The target is an addiction module antidote protein of the HigA family, from Alphaproteobacteria.

Target sequence: MAIKIHPSIHVHPGPWLKRQIVDPHGVNVKELARHFSVSRQNLSNVLNGHTGLTADMAIRFEKAFGLKAETLMRMQGAYDLAQARGHEDEIKVTALATAA

Starting minibinder sequence: SDDLDEEELEEDFFVIVDKVDKKGEKGGKKRKKDLIEVLVEFYKSLTPSQQRMFIRVLRRLLYRFRARPFWSNNSSSSFENFLEELLKALEKLQ

A model of the two together, with the target as the first chain:
């Protein structure tokens, strides 16, 4: 039986990381950015959802906190697809003719 | 089907955690209790094989959190404590 209660909500992993991992840990964004060797603005944009979580950043979170980068990237991909579905009508592509 | 892997179950767990948190804006203890109840229902919806896999996912996640990163500030991992409480609740269902 498929997972019937699987959430239909697609979650940007950045804000998820802020709420569930970073804030409860108590490290501030400035210190974490320094540890990650990224700018504070870059990290902040990811954590507030203004920019997507890149693979490099996902690996940084894996090394620092033990989360699997693959799981975080799955979340980002699902979020991105949901966003694209929201403006699907603006993506003007027709089916290609089949060879048969 | 039996196609679910541990990464898919972990993603489902993360999404459920966030969905409940957004609904329960405030009240930490009430939020955690509601979250535990939702995750118990999710667990019950799984097959026995998937239930065992979900427990392994949660235990591995807890282990990785206990391995603690380079910061020595160990006093306030509320996510770690939540995982312990969830595992206790699920073990009662076995």
């Amino acid at each position: 039986m498929a997972i019937k209660i699987h959430p239909s909500i697609h979650v940007h992993p950045g804000p998820w990381l802020k709420r569930q991992i970073v804030d409860p840990h108590g490290v501030n964004v400035k210190e974490l950015a320094r540890h990650f060797s990224v700018s504070r603005q870059n990290l902040s944009n990811v954590l507030n959802g203004h920019t997507g979580l890149t693979a490099d950043m996902a690996i940084r979170f894996e090394k620092a906190f033990g989360l699997k980068a693959e799981t975080l990237m799955r979340m980002q991909g699902a979020y991105d697809l949901a966003q694209a579905r929201g403006h699907e009508d603006e993506i003007k592509v027709t089916a290609l003719a089949t060879a048969a | 089907s039996d196609d679910l892997d541990e990464e898919e179950l972990e993603e489902d767990f993360f999404v459920i955690v966030d969905k409940v948190d957004k609904k329960g804006e405030k009240g930490g203890k009430k939020r955690k209790k509601d979250l535990i109840e939702v995750l118990v229902e999710f667990y019950k919806s799984l097959t026995p094989s998937q239930q065992r896999m979900f427990i392994r996912v949660l235990r591995r996640l807890l282990y990785r959190f206990r391995a603690r990163p380079f910061w020595s500030n160990n006093s306030s991992s509320s996510f770690e404590n939540f995982l312990e409480e969830l595992l206790k609740a699920l073990e009662k269902l076995q």

All structures here are models of the target and binder together, and every binding outcome is predicted from them rather than measured.

## Variant 1: position 14

Computationally, the binder carrying phenylalanine 14 to leucine binds comparably to the running best, the starting design, which stays in place. In the binder's first helix, Phe14 forms a backbone hydrogen bond to target Trp16 and rests against Trp16, Leu67, Thr71 and Met75. Leucine loses the last two contacts, but the remainder appears sufficient.

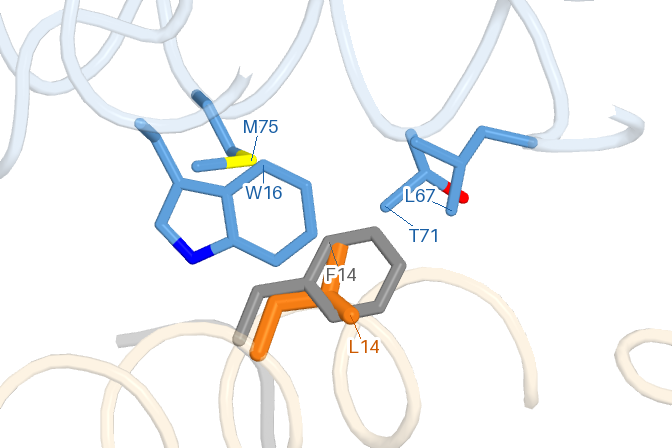
Phenylalanine 14 to leucine, with the old side chain in gray, the new in orange, and target Trp16, Leu67, Thr71 and Met75 in blue. The close-ups each come from a single predicted structure, whose polar contacts are dashed; a bond that most other predictions lack is treated as absent in the text.

## Variant 2: position 7

Glutamate 7 to aspartate is flagged as probably neutral for predicted affinity and is not adopted. The shorter first-helix side chain stops packing against target Lys68 and Glu70, but keeps its salt bridge to Lys68 and its contact with Arg74. Elsewhere, binder Arg64 pairs with target Glu62. Charge may matter more here than reach.

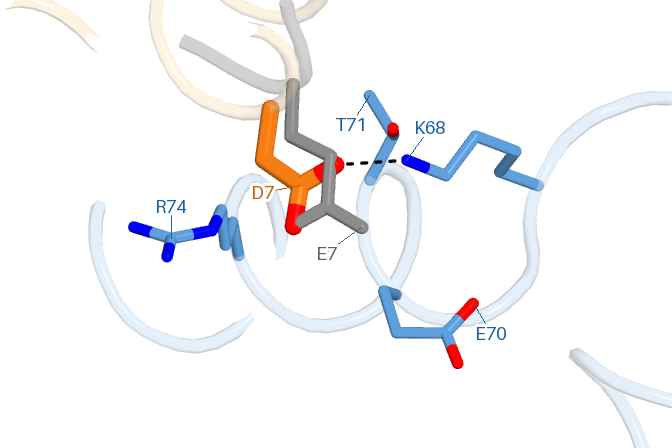
Glutamate 7 to aspartate, beside target Lys68, Glu70, Thr71 and Arg74.

## Variant 3: position 21

Judged against the running best, aspartate 21 to glycine leaves predicted binding about the same and is set aside. Asp21, in the first helix, hydrogen-bonds to target Gln20, whereas glycine makes no stable contact. That bond therefore seems dispensable.

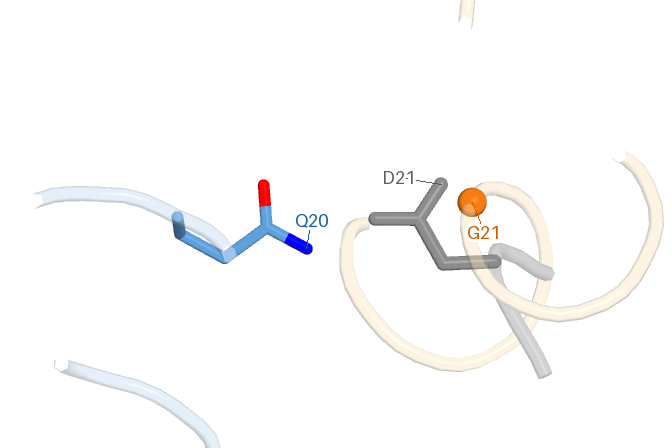
Aspartate 21 to glycine, beside target Gln20.

## Variant 4: positions 14, 69 and 79

The binder carrying phenylalanine 14 to tryptophan, proline 69 to isoleucine and phenylalanine 79 to methionine is computed to bind less well and is dropped. No reliable binding arrangement emerges. Tryptophan might crowd the site beside target Trp16, isoleucine might loosen a binder loop, and methionine replaces a fourth-helix ring that contacts target Ile21. These effects cannot be separated.

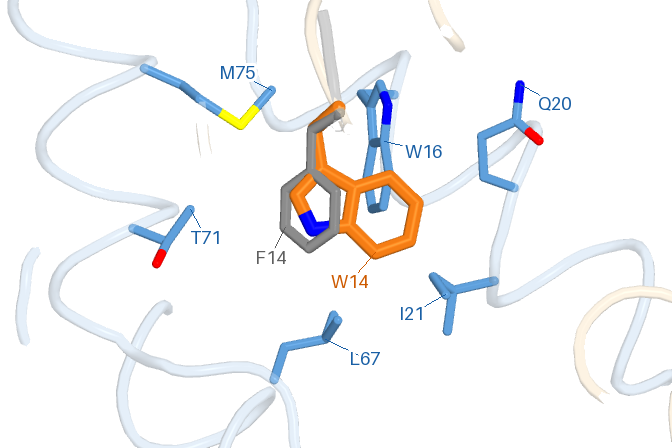
Phenylalanine 14 to tryptophan, laid onto the earlier pose, with target Trp16, Leu67, Thr71 and Met75.

## Variant 5: position 22

Lysine 22 to arginine is flagged for a predicted affinity gain and becomes the running best. Both side chains sit in the first helix near the like-charged target Arg19, so local contacts do not explain the gain. Farther away, binder Arg68 gains a hydrogen bond to the backbone of target Glu62 and packs against Ala64, while binder Glu7 stops packing against target Arg74.

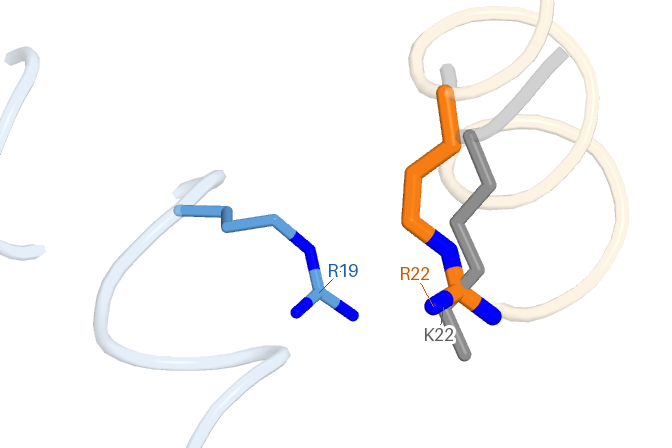
Lysine 22 to arginine, beside target Arg19.

## Variant 6: position 21

Relative to the running best, aspartate 21 to phenylalanine sharply diminishes predicted binding and is rejected. The hydrogen bond to target Gln20 is no longer possible, and the complex cannot be modeled with confidence. Since glycine gave up that bond harmlessly, the bulky nonpolar ring is the likelier problem.

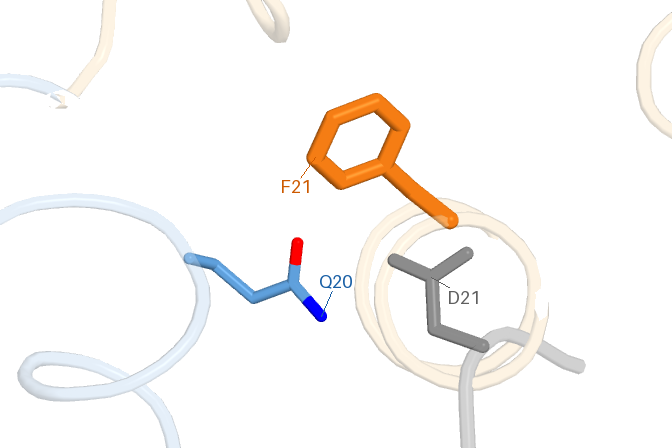
Aspartate 21 to phenylalanine, laid onto the earlier pose, with target Gln20.

## Variant 7: positions 60, 67 and 78

Computationally, the binder carrying arginine 60 to glycine, alanine 67 to lysine and serine 78 to proline binds far more favorably, and all three edits are carried forward. Third-helix positions 60 and 67 have no stable target contact before or after. In the fourth helix, Ser78 only grazes target Pro24, whereas proline packs against it, offering a rigid nonpolar surface. Binder Glu7 and Arg64 also gain packing against target Arg74 and Lys68, respectively, while binder Lys19 leaves target Ile9. The proline contact is a plausible contributor, but no edit is isolated.

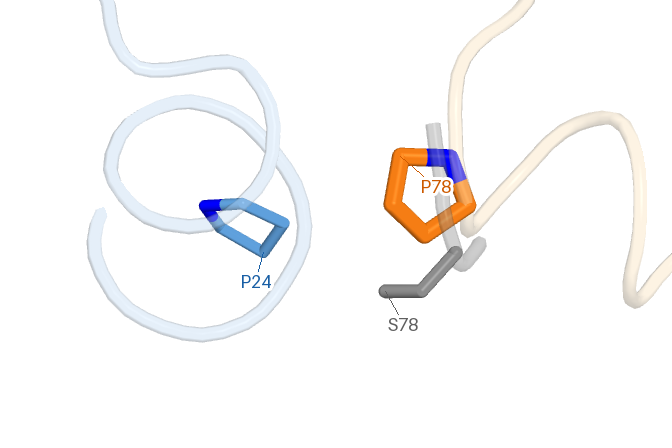
Serine 78 to proline, beside target Pro24.

## Variant 8: positions 16, 18 and 79

Isoleucine 16 to glutamine, aspartate 18 to proline and phenylalanine 79 to tyrosine together are flagged for a large predicted affinity loss and discarded. The model finds no dependable pose. Previously, binder Ile16 had no stable target contact, Phe79 lay against target Trp16 and Ile21, and Asp18 packed against target Val11 and Trp16 while pairing with Arg19. Proline removes that charge and could distort the first helix, making it a suspect, though an unproven one.

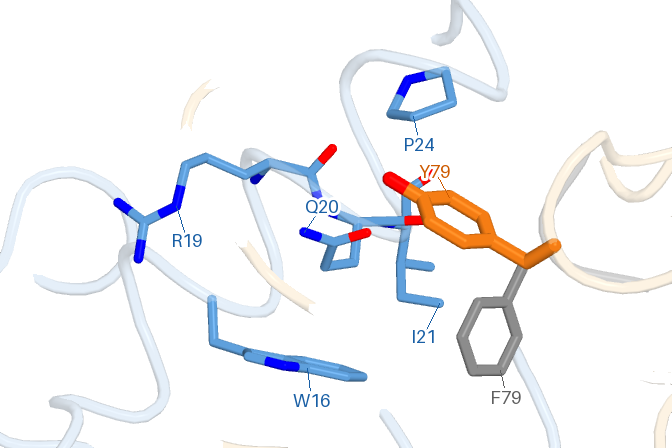
Phenylalanine 79 to tyrosine, laid onto the earlier pose, with target Trp16, Gln20 and Ile21.

## Variant 9: position 8

Judged against the running best, glutamate 8 to alanine improves predicted binding and is kept. By this stage Glu8 only brushes target Arg74, as does alanine, and binder Lys19 regains its contact with target Ile9. Alanine may stabilize this acidic stretch of the first helix, although the contacts do not settle the cause.

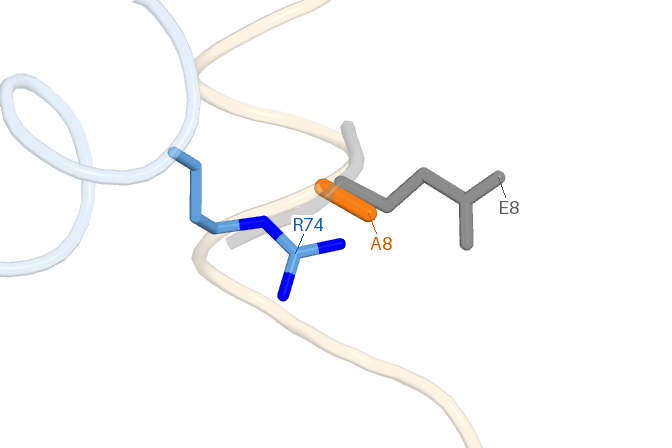
Glutamate 8 to alanine, beside target Arg74.

## Variant 10: positions 11 and 79

The binder carrying glutamate 11 to methionine and phenylalanine 79 to tyrosine is computed to bind comparably to the running best, which is retained. Methionine preserves first-helix packing against target Arg74 and Met75 but forfeits the Arg74 salt bridge. Tyrosine exchanges packing on target Ile21 and a backbone hydrogen bond to His25 for a hydrogen bond to Gln20. The edits may each be tolerable, or may offset one another.

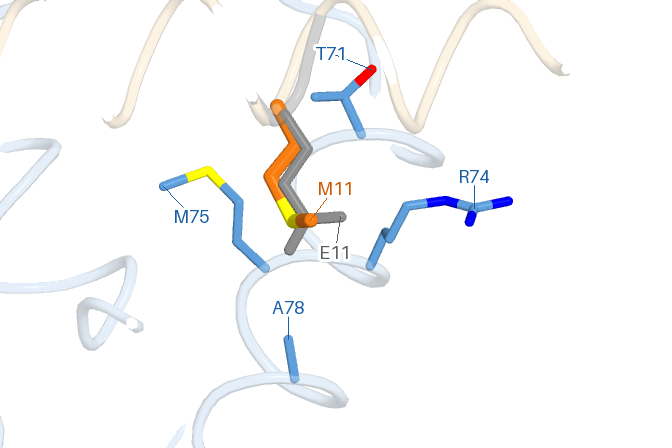
Glutamate 11 to methionine, beside target Thr71, Arg74, Met75 and Ala78.

## Variant 11: position 10

Glutamate 10 to asparagine is flagged for a steep fall in predicted affinity and is not kept. From the first helix, Glu10 hydrogen-bonds to and packs against target Thr71. With asparagine, the binder's placement becomes uncertain, suggesting that a shorter, neutral side chain cannot replace the carboxylate.

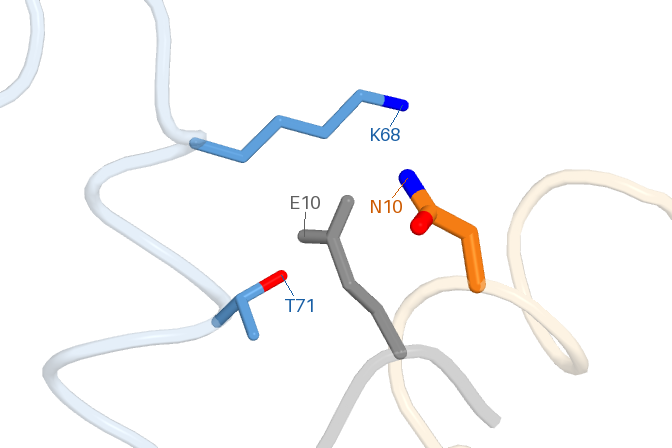
Glutamate 10 to asparagine, beside target Lys68 and Thr71.

## Variant 12: positions 7, 70 and 79

Against the running best, glutamate 7 to lysine, phenylalanine 70 to leucine and phenylalanine 79 to tyrosine greatly diminish predicted binding and are rejected. Lys7 touches target Glu70 but loses the Lys68 salt bridge and Arg74 packing, and binder Asp5 and Glu6 lose their salt bridges too. Loop residue 70, formerly against target Phe65, now merely skims His25. Tyr79 contacts target Gln20 and Ile21. Because tyrosine appeared in a neutral variant, suspicion falls on the charge reversal or the lost ring at position 70.

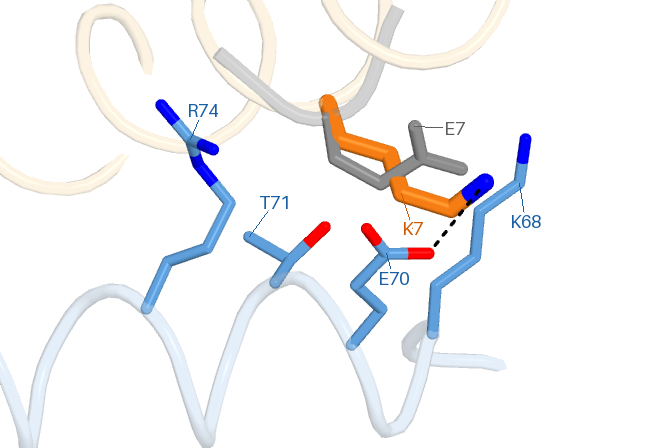
Glutamate 7 to lysine, beside target Lys68, Glu70, Thr71 and Arg74.

## Variant 13: position 61

Computationally, the binder carrying leucine 61 to valine binds far less favorably and is dropped. Third-helix Leu61 makes only glancing contact with target Gly66 and Leu67. Valine loses this, and binder Phe79 comes away from target Ile21. So little direct contact hardly explains the loss; the smaller, beta-branched residue may instead disturb the binder's own packing.

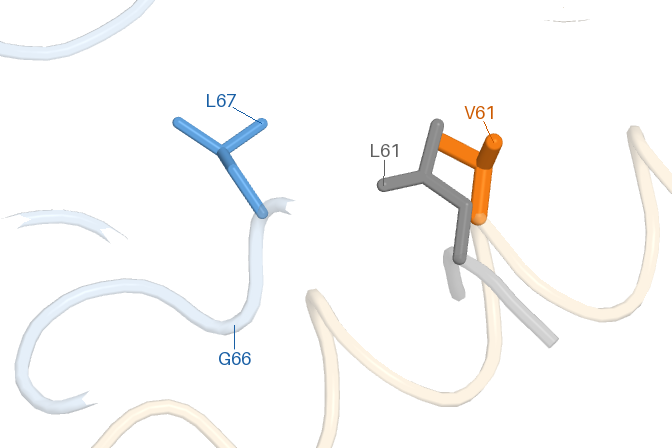
Leucine 61 to valine, beside target Gly66 and Leu67.

## Variant 14: position 19

Lysine 19 to glutamate is flagged for a predicted affinity loss, leaving the running best unchanged. Both residues pack against target Ile9, so the contacts offer no explanation. Another negative charge beside binder Asp18 might destabilize the first helix.

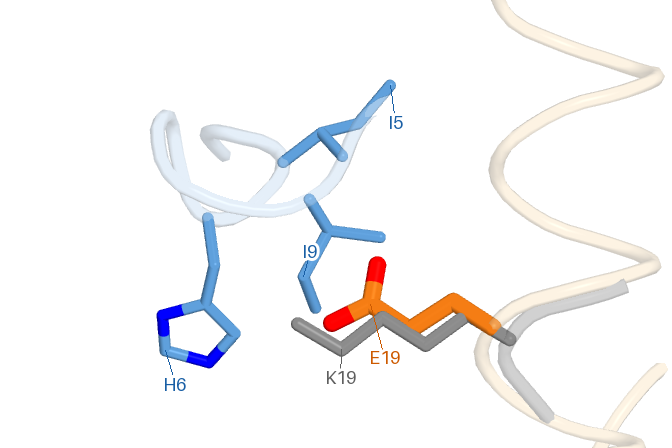
Lysine 19 to glutamate, beside target Ile5, His6 and Ile9.

## Variant 15: positions 7 and 12

Judged against the running best, glutamate 7 to aspartate with aspartate 12 to leucine improves predicted binding, and both edits are kept. Asp7 retains the target Lys68 salt bridge and Arg74 contact while no longer crowding the like-charged Glu70, although binder Asp5 and Glu6 lose salt bridges. In the same helix, Asp12 scarcely reaches target Pro7, whereas leucine packs against Ile5. Since Asp7 alone was neutral in an earlier background, this hydrophobic contact is the likelier source of the gain.

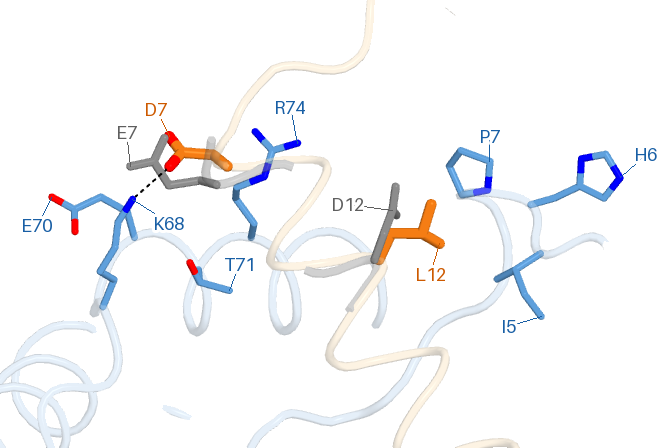
Glutamate 7 to aspartate and aspartate 12 to leucine, with target Ile5, Pro7, Lys68, Glu70 and Arg74.

## Variant 16: position 10

The binder carrying glutamate 10 to tyrosine is computed to bind much less favorably and is rejected. Tyrosine packs against target Lys68 and Thr71 and hydrogen-bonds to the Lys68 backbone, but loses the hydrogen bond to Thr71. Binder Phe70 also leaves target Leu32, while other contacts form nearby. Together with the asparagine result, this suggests that glutamate's charge and geometry matter more than added packing.

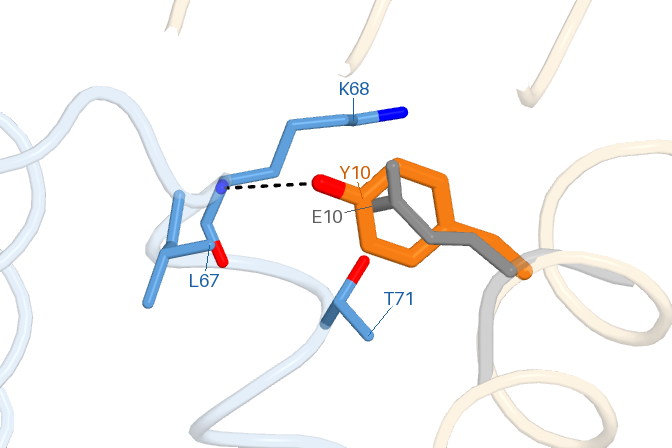
Glutamate 10 to tyrosine, beside target Leu67, Lys68 and Thr71.

## The resulting design

The best design overall is variant 15, which carries Asp7, Ala8, Leu12, Arg22, Gly60, Lys67 and Pro78. It has a confidently modeled interface and is predicted to bind far better than the starting design.

Final sequence: SDDLDEDALEELFFVIVDKVDRKGEKGGKKRKKDLIEVLVEFYKSLTPSQQRMFIRVLRGLLYRFRKRPFWSNNSSSPFENFLEELLKALEKLQ

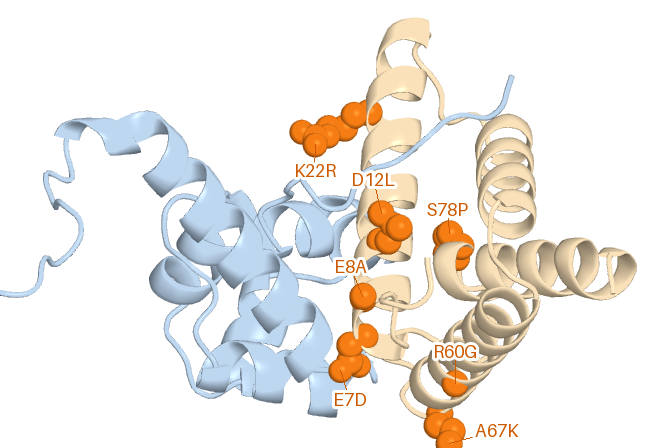
The whole final complex, with the target in pale blue, the binder in pale orange and side chains that differ from the start as orange spheres.

## What the predictions favor

The predictions favor a first helix that combines well-placed acids with hydrophobic packing. Its acids are Asp7 or Glu7 against target Lys68, Glu10 against Thr71, and Glu11 and Asp18 against Arg74 and Arg19, respectively, though the Glu11 charge appears replaceable. Phenylalanine or leucine suits binder position 14 beside target Trp16, while binder Leu12, Val15 and Ile16 cover the nonpolar patch of target Ile5, Ile9 and Val11.

Beyond that helix, the favored design sets Phe65 and Phe79 against target Ile21, Phe70 among target Val27, Leu32, His35 and Phe65, and Trp71 and Pro78 against target His25 and Pro24. Binder Arg64 and Arg68 hydrogen-bond to the target backbone. These roles rest on modeled contacts or combined edits rather than isolated tests.

In the binder, the predictions argue against asparagine or tyrosine at 10, glutamate at 19, a bulky ring at 21 and valine at 61. Tryptophan at 14, proline at 18, lysine at 7 and leucine at 70 also merit caution, though each appears only alongside other edits.